Interviewer: The target is ribosome-associated translation inhibitor RaiA.

Target sequence: MRITARNFELTETLREYISKRLGHLNRYSDHIIDSEIILIEERGQYKGEMIVKVKGRTIKAETKDNDVLKVVDELKDIVIRELKKYEEKLKDHRR

Starting minibinder: SSEEEEEMRKIIADMPLLARMFQRFRREAEGGGDDDGEGYDDNIRFLLRLARRIRRKMIALLQ

Co-folded model of the target and the binder:
Amino acid sequence: MRITARNFELTETLREYISKRLGHLNRYSDHIIDSEIILIEERGQYKGEMIVKVKGRTIKAETKDNDVLKVVDELKDIVIRELKKYEEKLKDHRR
Amino acid sequence: SSEEEEEMRKIIADMPLLARMFQRFRREAEGGGDDDGEGYDDNIRFLLRLARRIRRKMIALLQ
Repeated sequence: MRITARNFELTETLREYISKRLGHLNRYSDHIIDSEIILIEERGQYKGEMIVKVKGRTIKAETKDNDVLKVVDELKDIVIRELKKYEEKLKDHRR
Repeated sequence: SSEEEEEMRKIIADMPLLARMFQRFRREAEGGGDDDGEGYDDNIRFLLRLARRIRRKMIALLQ
């Protein structure tokens, strides 16, 4: 998973938090090709964008908050929910 | 040195971040978070690893 930070310093501590919260998406789908998170700071706000490429489509999530940890956690919740929907649709289609 | 002072500032800035991480893990555990395979005990062990690393960096600066 690639992690990009713009307009702020991505400390080692924050990088490890991101890896802990978002580093195990393969538990929800075997079809993940690539993943990326981009964090952008502007005037004390953090915008988070996460892109998860799966077989046949791309899952995109974004959120904004003044707490960067909340941004990471909300991106996790959104992406996991979308991965579960993707997997359920694959199972239904194949049956 | 100015390099040591800058590194100390980074370490100090990380301490509130650890506290906020702990609060988020605790709220998740209380709210019925169901992150299979990453329970509250795993989250606390993760925080302890980060705290030990910060301690090691501080000790290295003092030598």

Designer: All structures and binding effects here are computed predictions, not measurements.

Interviewer: What do G37E and E38R in the binder's loop do, together with F46K and R53Y in helix 2?

Designer: They are predicted to impair binding severely, leaving no reliable pose. In the parent sequence, F46 rests against the target's E16, Y17 and K20, R53 forms a salt bridge with target E16, and E38 hydrogen-bonds to target H24. Losing a ring and rearranging these charges could each hurt. None of the substitutions is carried forward.

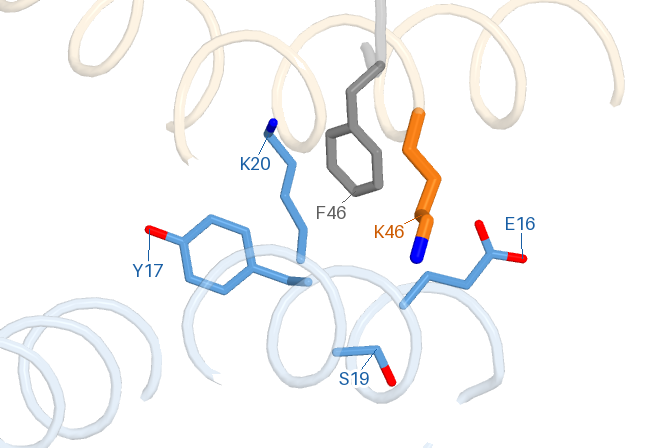
F46K near target E16, Y17, S19 and K20, overlaid on the parent's pose, with the old side chain gray, the new one orange and target residues blue. Here and below, any dashes link polar atoms that lie close in one sampled model; the discussion ignores those that don't recur across predictions.

Interviewer: What about M21I in helix 1 with K57R in helix 2?

Designer: Computed binding goes down. Isoleucine keeps methionine's contacts with target Y17 and L69 but misses T13, while R57 fails to hold lysine's salt bridge to target E12. Either loss might matter, and the parent sequence stays.

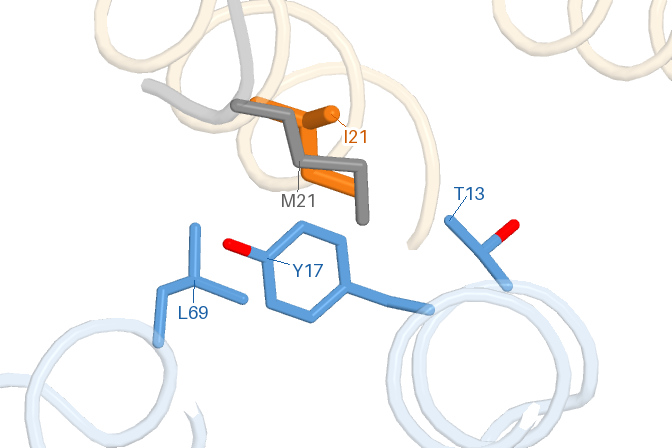
M21I with target T13, Y17 and L69.

Interviewer: And M21V with F25Q, both in helix 1?

Designer: That variant is predicted to bind far more weakly and is dropped. Valine retains methionine's partners, but glutamine reaches only target Y17 and K20, whereas F25 also covered R21. Binder K10 loses its salt bridge to target E9, though D14 and L18 gain contacts. Smaller or more polar side chains probably cover the surface around Y17 less well.

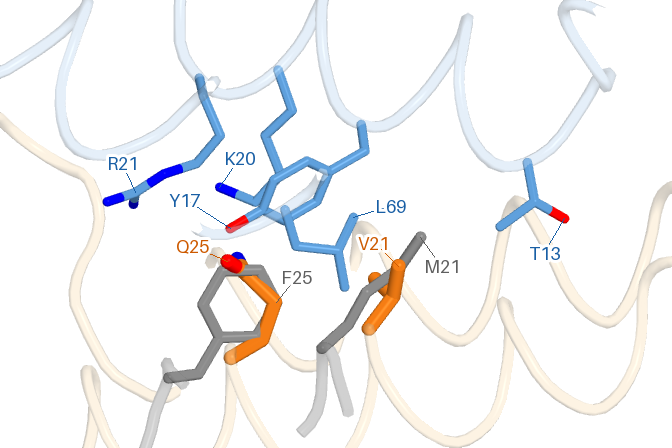
M21V and F25Q with target T13, Y17, K20, R21 and L69.

Interviewer: Suppose we combine D14T, M21E and R24F in helix 1 with R53D.

Designer: This is expected to reduce affinity sharply, and the placement becomes uncertain, so we keep the parent sequence. Binder D14 hydrogen-bonded to target T13, while R24 and R53 paired with target D73 and E16. The variant removes both positive charges and puts an acid where M21 met Y17 and L69, plausibly a poor fit to a surface both acidic and hydrophobic.

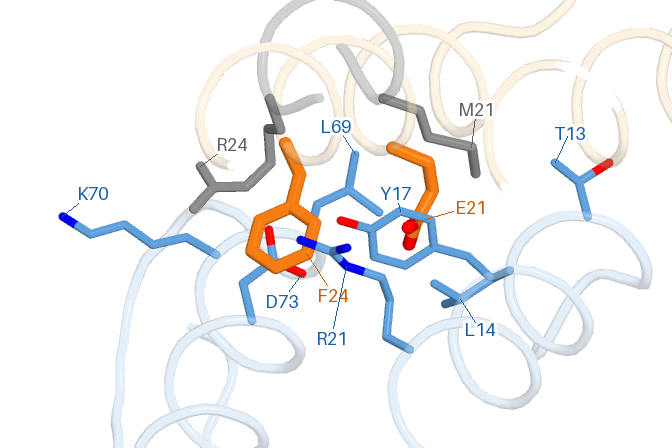
M21E and R24F overlaid on the parent's pose, with target T13, L14, Y17, R21, L69, K70 and D73.

Interviewer: How does D36L in the loop fare with F46Y?

Designer: Computed binding falls steeply, with no dependable pose, and the pair is discarded. D36 made a backbone hydrogen bond to target R27. Tyrosine only adds a hydroxyl to F46, which may be awkward to bury, but the loop substitution could equally be responsible.

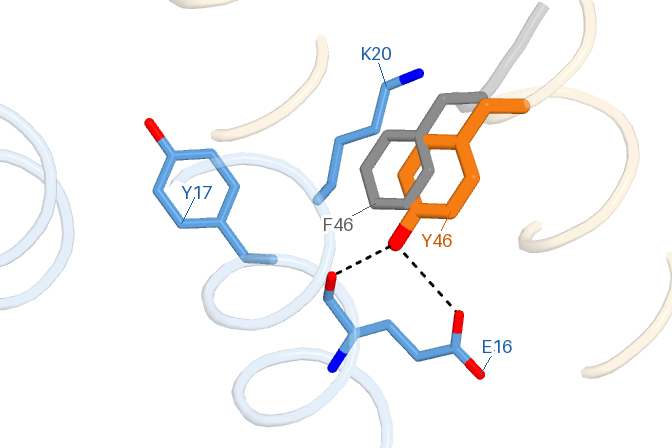
F46Y with target E16, Y17 and K20.

Interviewer: What happens with K10R and A13I in helix 1?

Designer: They are predicted to improve binding greatly. R10 keeps the salt bridge to target E9 and also lies against it. I13 reaches target T11, where alanine had no lasting contact. Binder R9 now pairs with E9 too, and D14 touches T11, although L17 loses target L14. The larger side chains seem to anchor helix 1 on this target loop. This becomes the parent sequence.

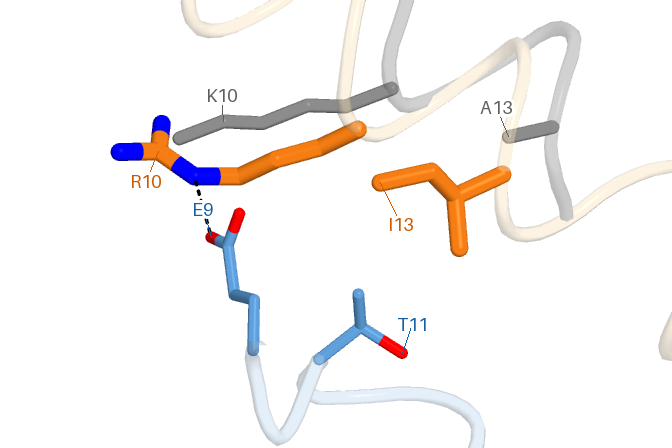
K10R and A13I with target E9 and T11.

Interviewer: Next, D36E in the loop and L61A near the end of helix 2?

Designer: The variant is predicted to bind worse, so it is set aside. E36 makes a backbone hydrogen bond to target R27, which D36 only grazes in this parent, and neither residue at 61 holds the target. The contacts don't explain the decline.

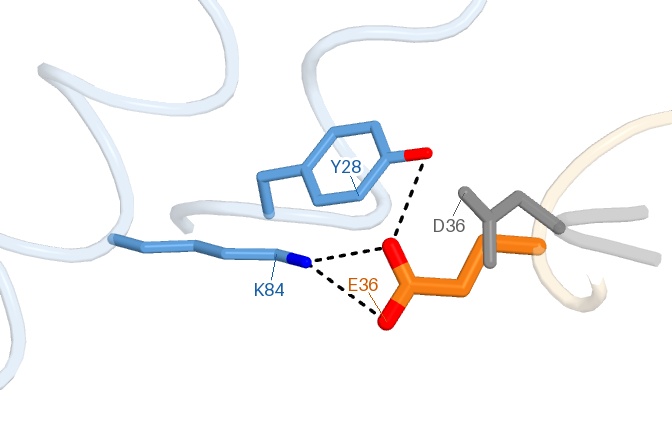
D36E with target Y28 and K84.

Interviewer: What of L18F in helix 1 with F46I?

Designer: Expected affinity is greatly reduced, and no trustworthy pose emerges. L18 only brushed target T13, so a ring there might crowd the binder, while isoleucine may not replace the flat face F46 offers target Y17. The parent sequence stands.

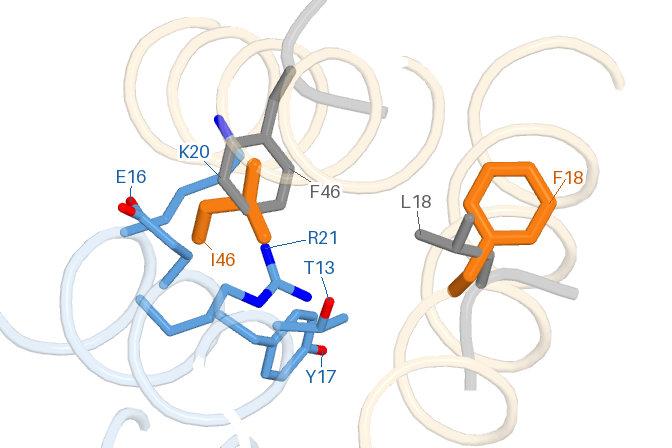
F46I and L18F overlaid on the parent's pose, with target T13, E16, Y17, K20 and R21.

Interviewer: Take R9K, D14K, D36S and R53F together.

Designer: They are predicted to impair binding heavily, leave the pose unresolved and are not kept. R9 paired with target E9, D14 hydrogen-bonded to T11 and T13, and R53 bridged E12 and E16, while D36 was marginal. Lysine cannot accept aspartate's hydrogen bonds and phenylalanine cannot form salt bridges, so both are suspects.

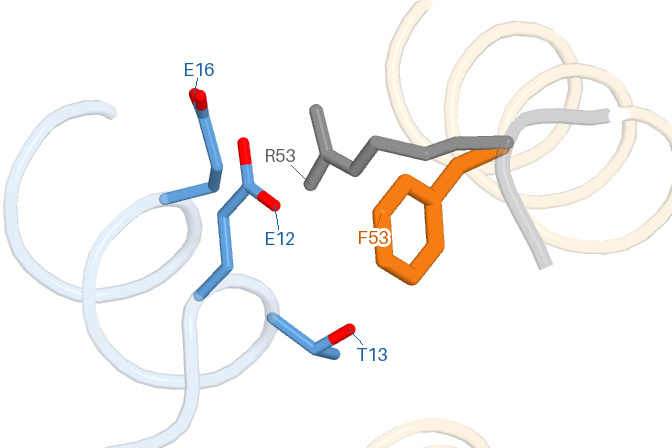
R53F overlaid on the parent's pose, with target E12, T13 and E16.

Interviewer: And R24L, E28D, E38A and R53Q?

Designer: This variant is predicted to bind more weakly. L24 still touches target L69 and K70 but gives up arginine's salt bridges to D67 and D73. Q53 loses those to E12 and E16, and binder K57 lets go of E12. D28 keeps its pairing with target R21, and E38 had little contact to lose. New bridges from binder D42 and R49 apparently don't compensate, so the parent sequence remains.

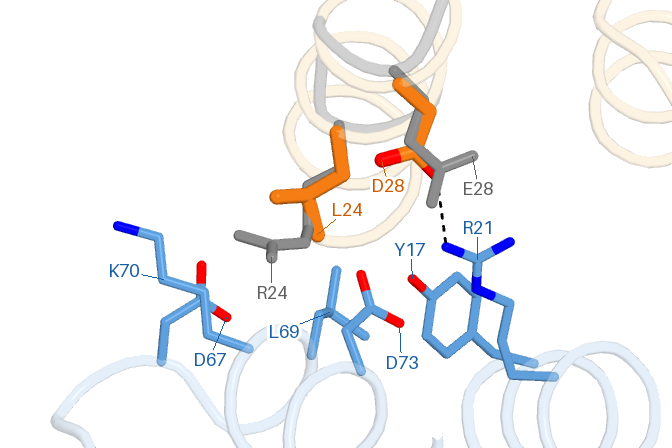
R24L and E28D with target Y17, R21, D67, L69, K70 and D73.

Interviewer: What if helix 2 takes N43F and F46V?

Designer: Computed binding goes down a long way, and we leave both behind. F43 trades a hydrogen bond to target K20 for packing against Y17, K20 and R21, but binder F25 loses those very partners. V46 touches only K20. The new ring appears to displace F25, while valine leaves much of F46's site uncovered.

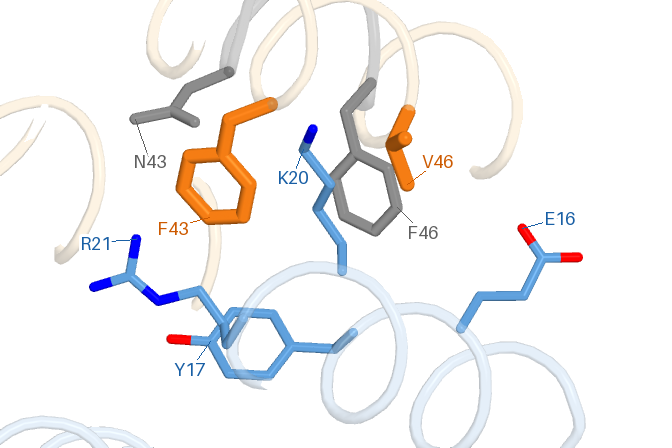
N43F and F46V with target E16, Y17, K20 and R21.

Interviewer: How about M21I with Y40L, R49F and K57R in helix 2?

Designer: They are expected to enhance affinity, making this the parent sequence. F49 settles against target E16, where arginine had no stable contact. R57 both pairs with and lies against target E12, I21 touches Y17 and L69 but not T13, and position 40 stays off the target. Binder L17 regains L14, though R53 loses its bridge to E16. M21I and K57R lowered computed binding earlier, so their value may depend on context, or the other two may outweigh them.

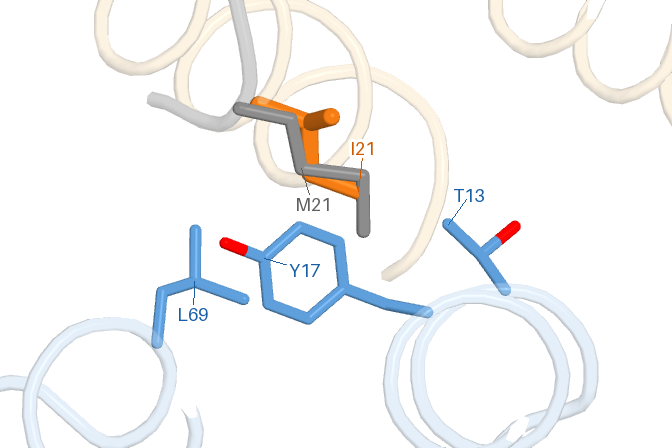
M21I with target T13, Y17 and L69.

Interviewer: Then I21L and E28D in helix 1?

Designer: The pair is predicted to bind much worse and isn't retained. Leucine keeps target Y17 and L69, but the shorter D28 loses the salt bridge to R21. Binder L17 and F25 also lose target L14 and R21, respectively. D28 held that bridge in an earlier variant, so length alone is an incomplete explanation; leucine's shape may shift the helix.

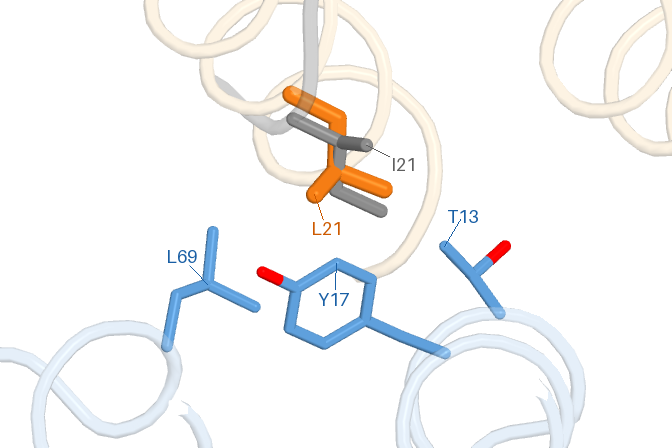
I21L with target T13, Y17 and L69.

Interviewer: What comes of R24E, F25M, D36Q and R53E?

Designer: Computed binding drops drastically, without a credible pose, so the parent sequence is unchanged. R24 paired with target D67 and D73, and R53 with E12, so glutamates there would likely be repelled. The variant also removes F25's ring from beside target Y17; D36 only skimmed K76.

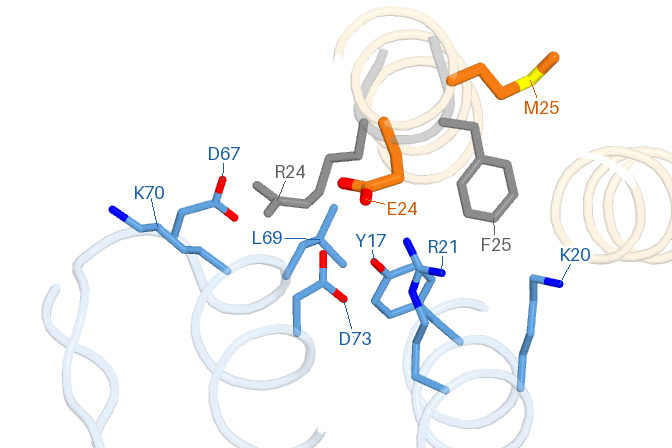
R24E and F25M overlaid on the parent's pose, with target Y17, K20, R21, D67, L69, K70 and D73.

Interviewer: And D14L in helix 1 with G37W in the loop?

Designer: They are predicted to impair binding greatly, with the placement again in doubt, and are dropped. Leucine cannot reproduce D14's hydrogen bonds to target T11 and T13, including T13's backbone. G37 had no persistent contact, but tryptophan might restrict the loop.

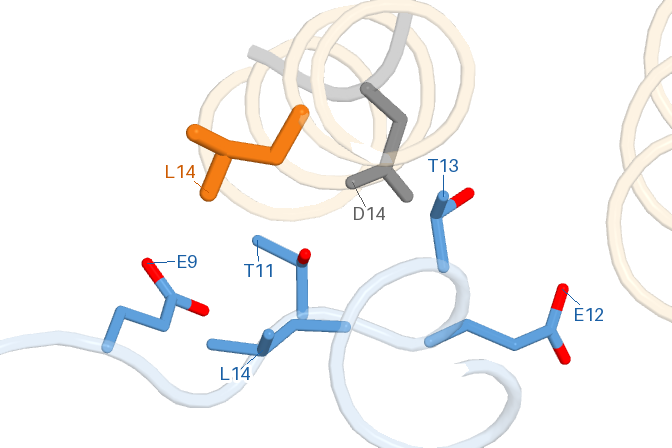
D14L overlaid on the parent's pose, with target E9, T11, E12, T13 and L14.

Interviewer: What do E6A and R20Q in helix 1 do with L48R and R53N?

Designer: Computed binding is essentially unchanged, and the parent sequence stays. Q20 and N53 give up salt bridges to target D67 and E12, and position 48 remains out of contact. A6 removes a negative charge near target E9, and binder R10 gains contact with T11. These effects may cancel, or the lost bridges may contribute little.

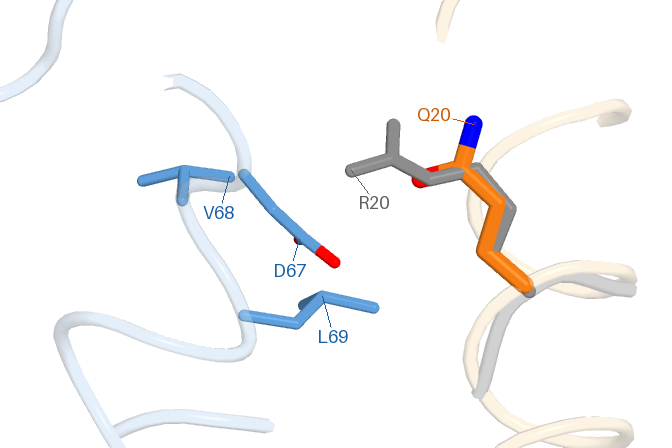
R20Q with target D67, V68 and L69.

Interviewer: Which design comes out best overall?

Designer: The one carrying K10R, A13I, M21I, Y40L, R49F and K57R. It is predicted to bind far more tightly than the start, with a confidently modelled interface.

Final sequence: SSEEEEEMRRIIIDMPLLARIFQRFRREAEGGGDDDGEGLDDNIRFLLFLARRIRRRMIALLQ

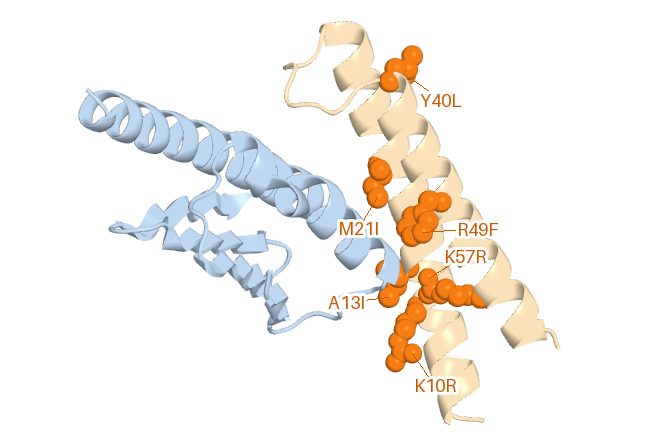
The final complex, with the target pale blue, the binder pale orange and side chains that differ from the start as orange spheres.

Interviewer: What does this target want from a binder?

Designer: The predictions favor a hydrophobic center, with binder L17 and I21 against target L69, and phenylalanines at 25 and 46 around Y17 and K20. Along the target's E9 to T13 stretch, they favor arginines at binder 9 and 10, isoleucine at 13, and aspartate at 14 to accept hydrogen bonds. Around the center, they favor complementary charges: binder R24 for D67 and D73, E28 for R21, and R53 and R57 for E12, with F49 and L50 covering E16. The arginines at 20 and 53 look replaceable by neutral polar residues in at least one combination.

They disfavor replacing D14, F25 or F46, placing acids at 21, 24 or 53, and crowding F25 with a ring at 43. Since every variant combines substitutions, these preferences for individual positions remain inferences.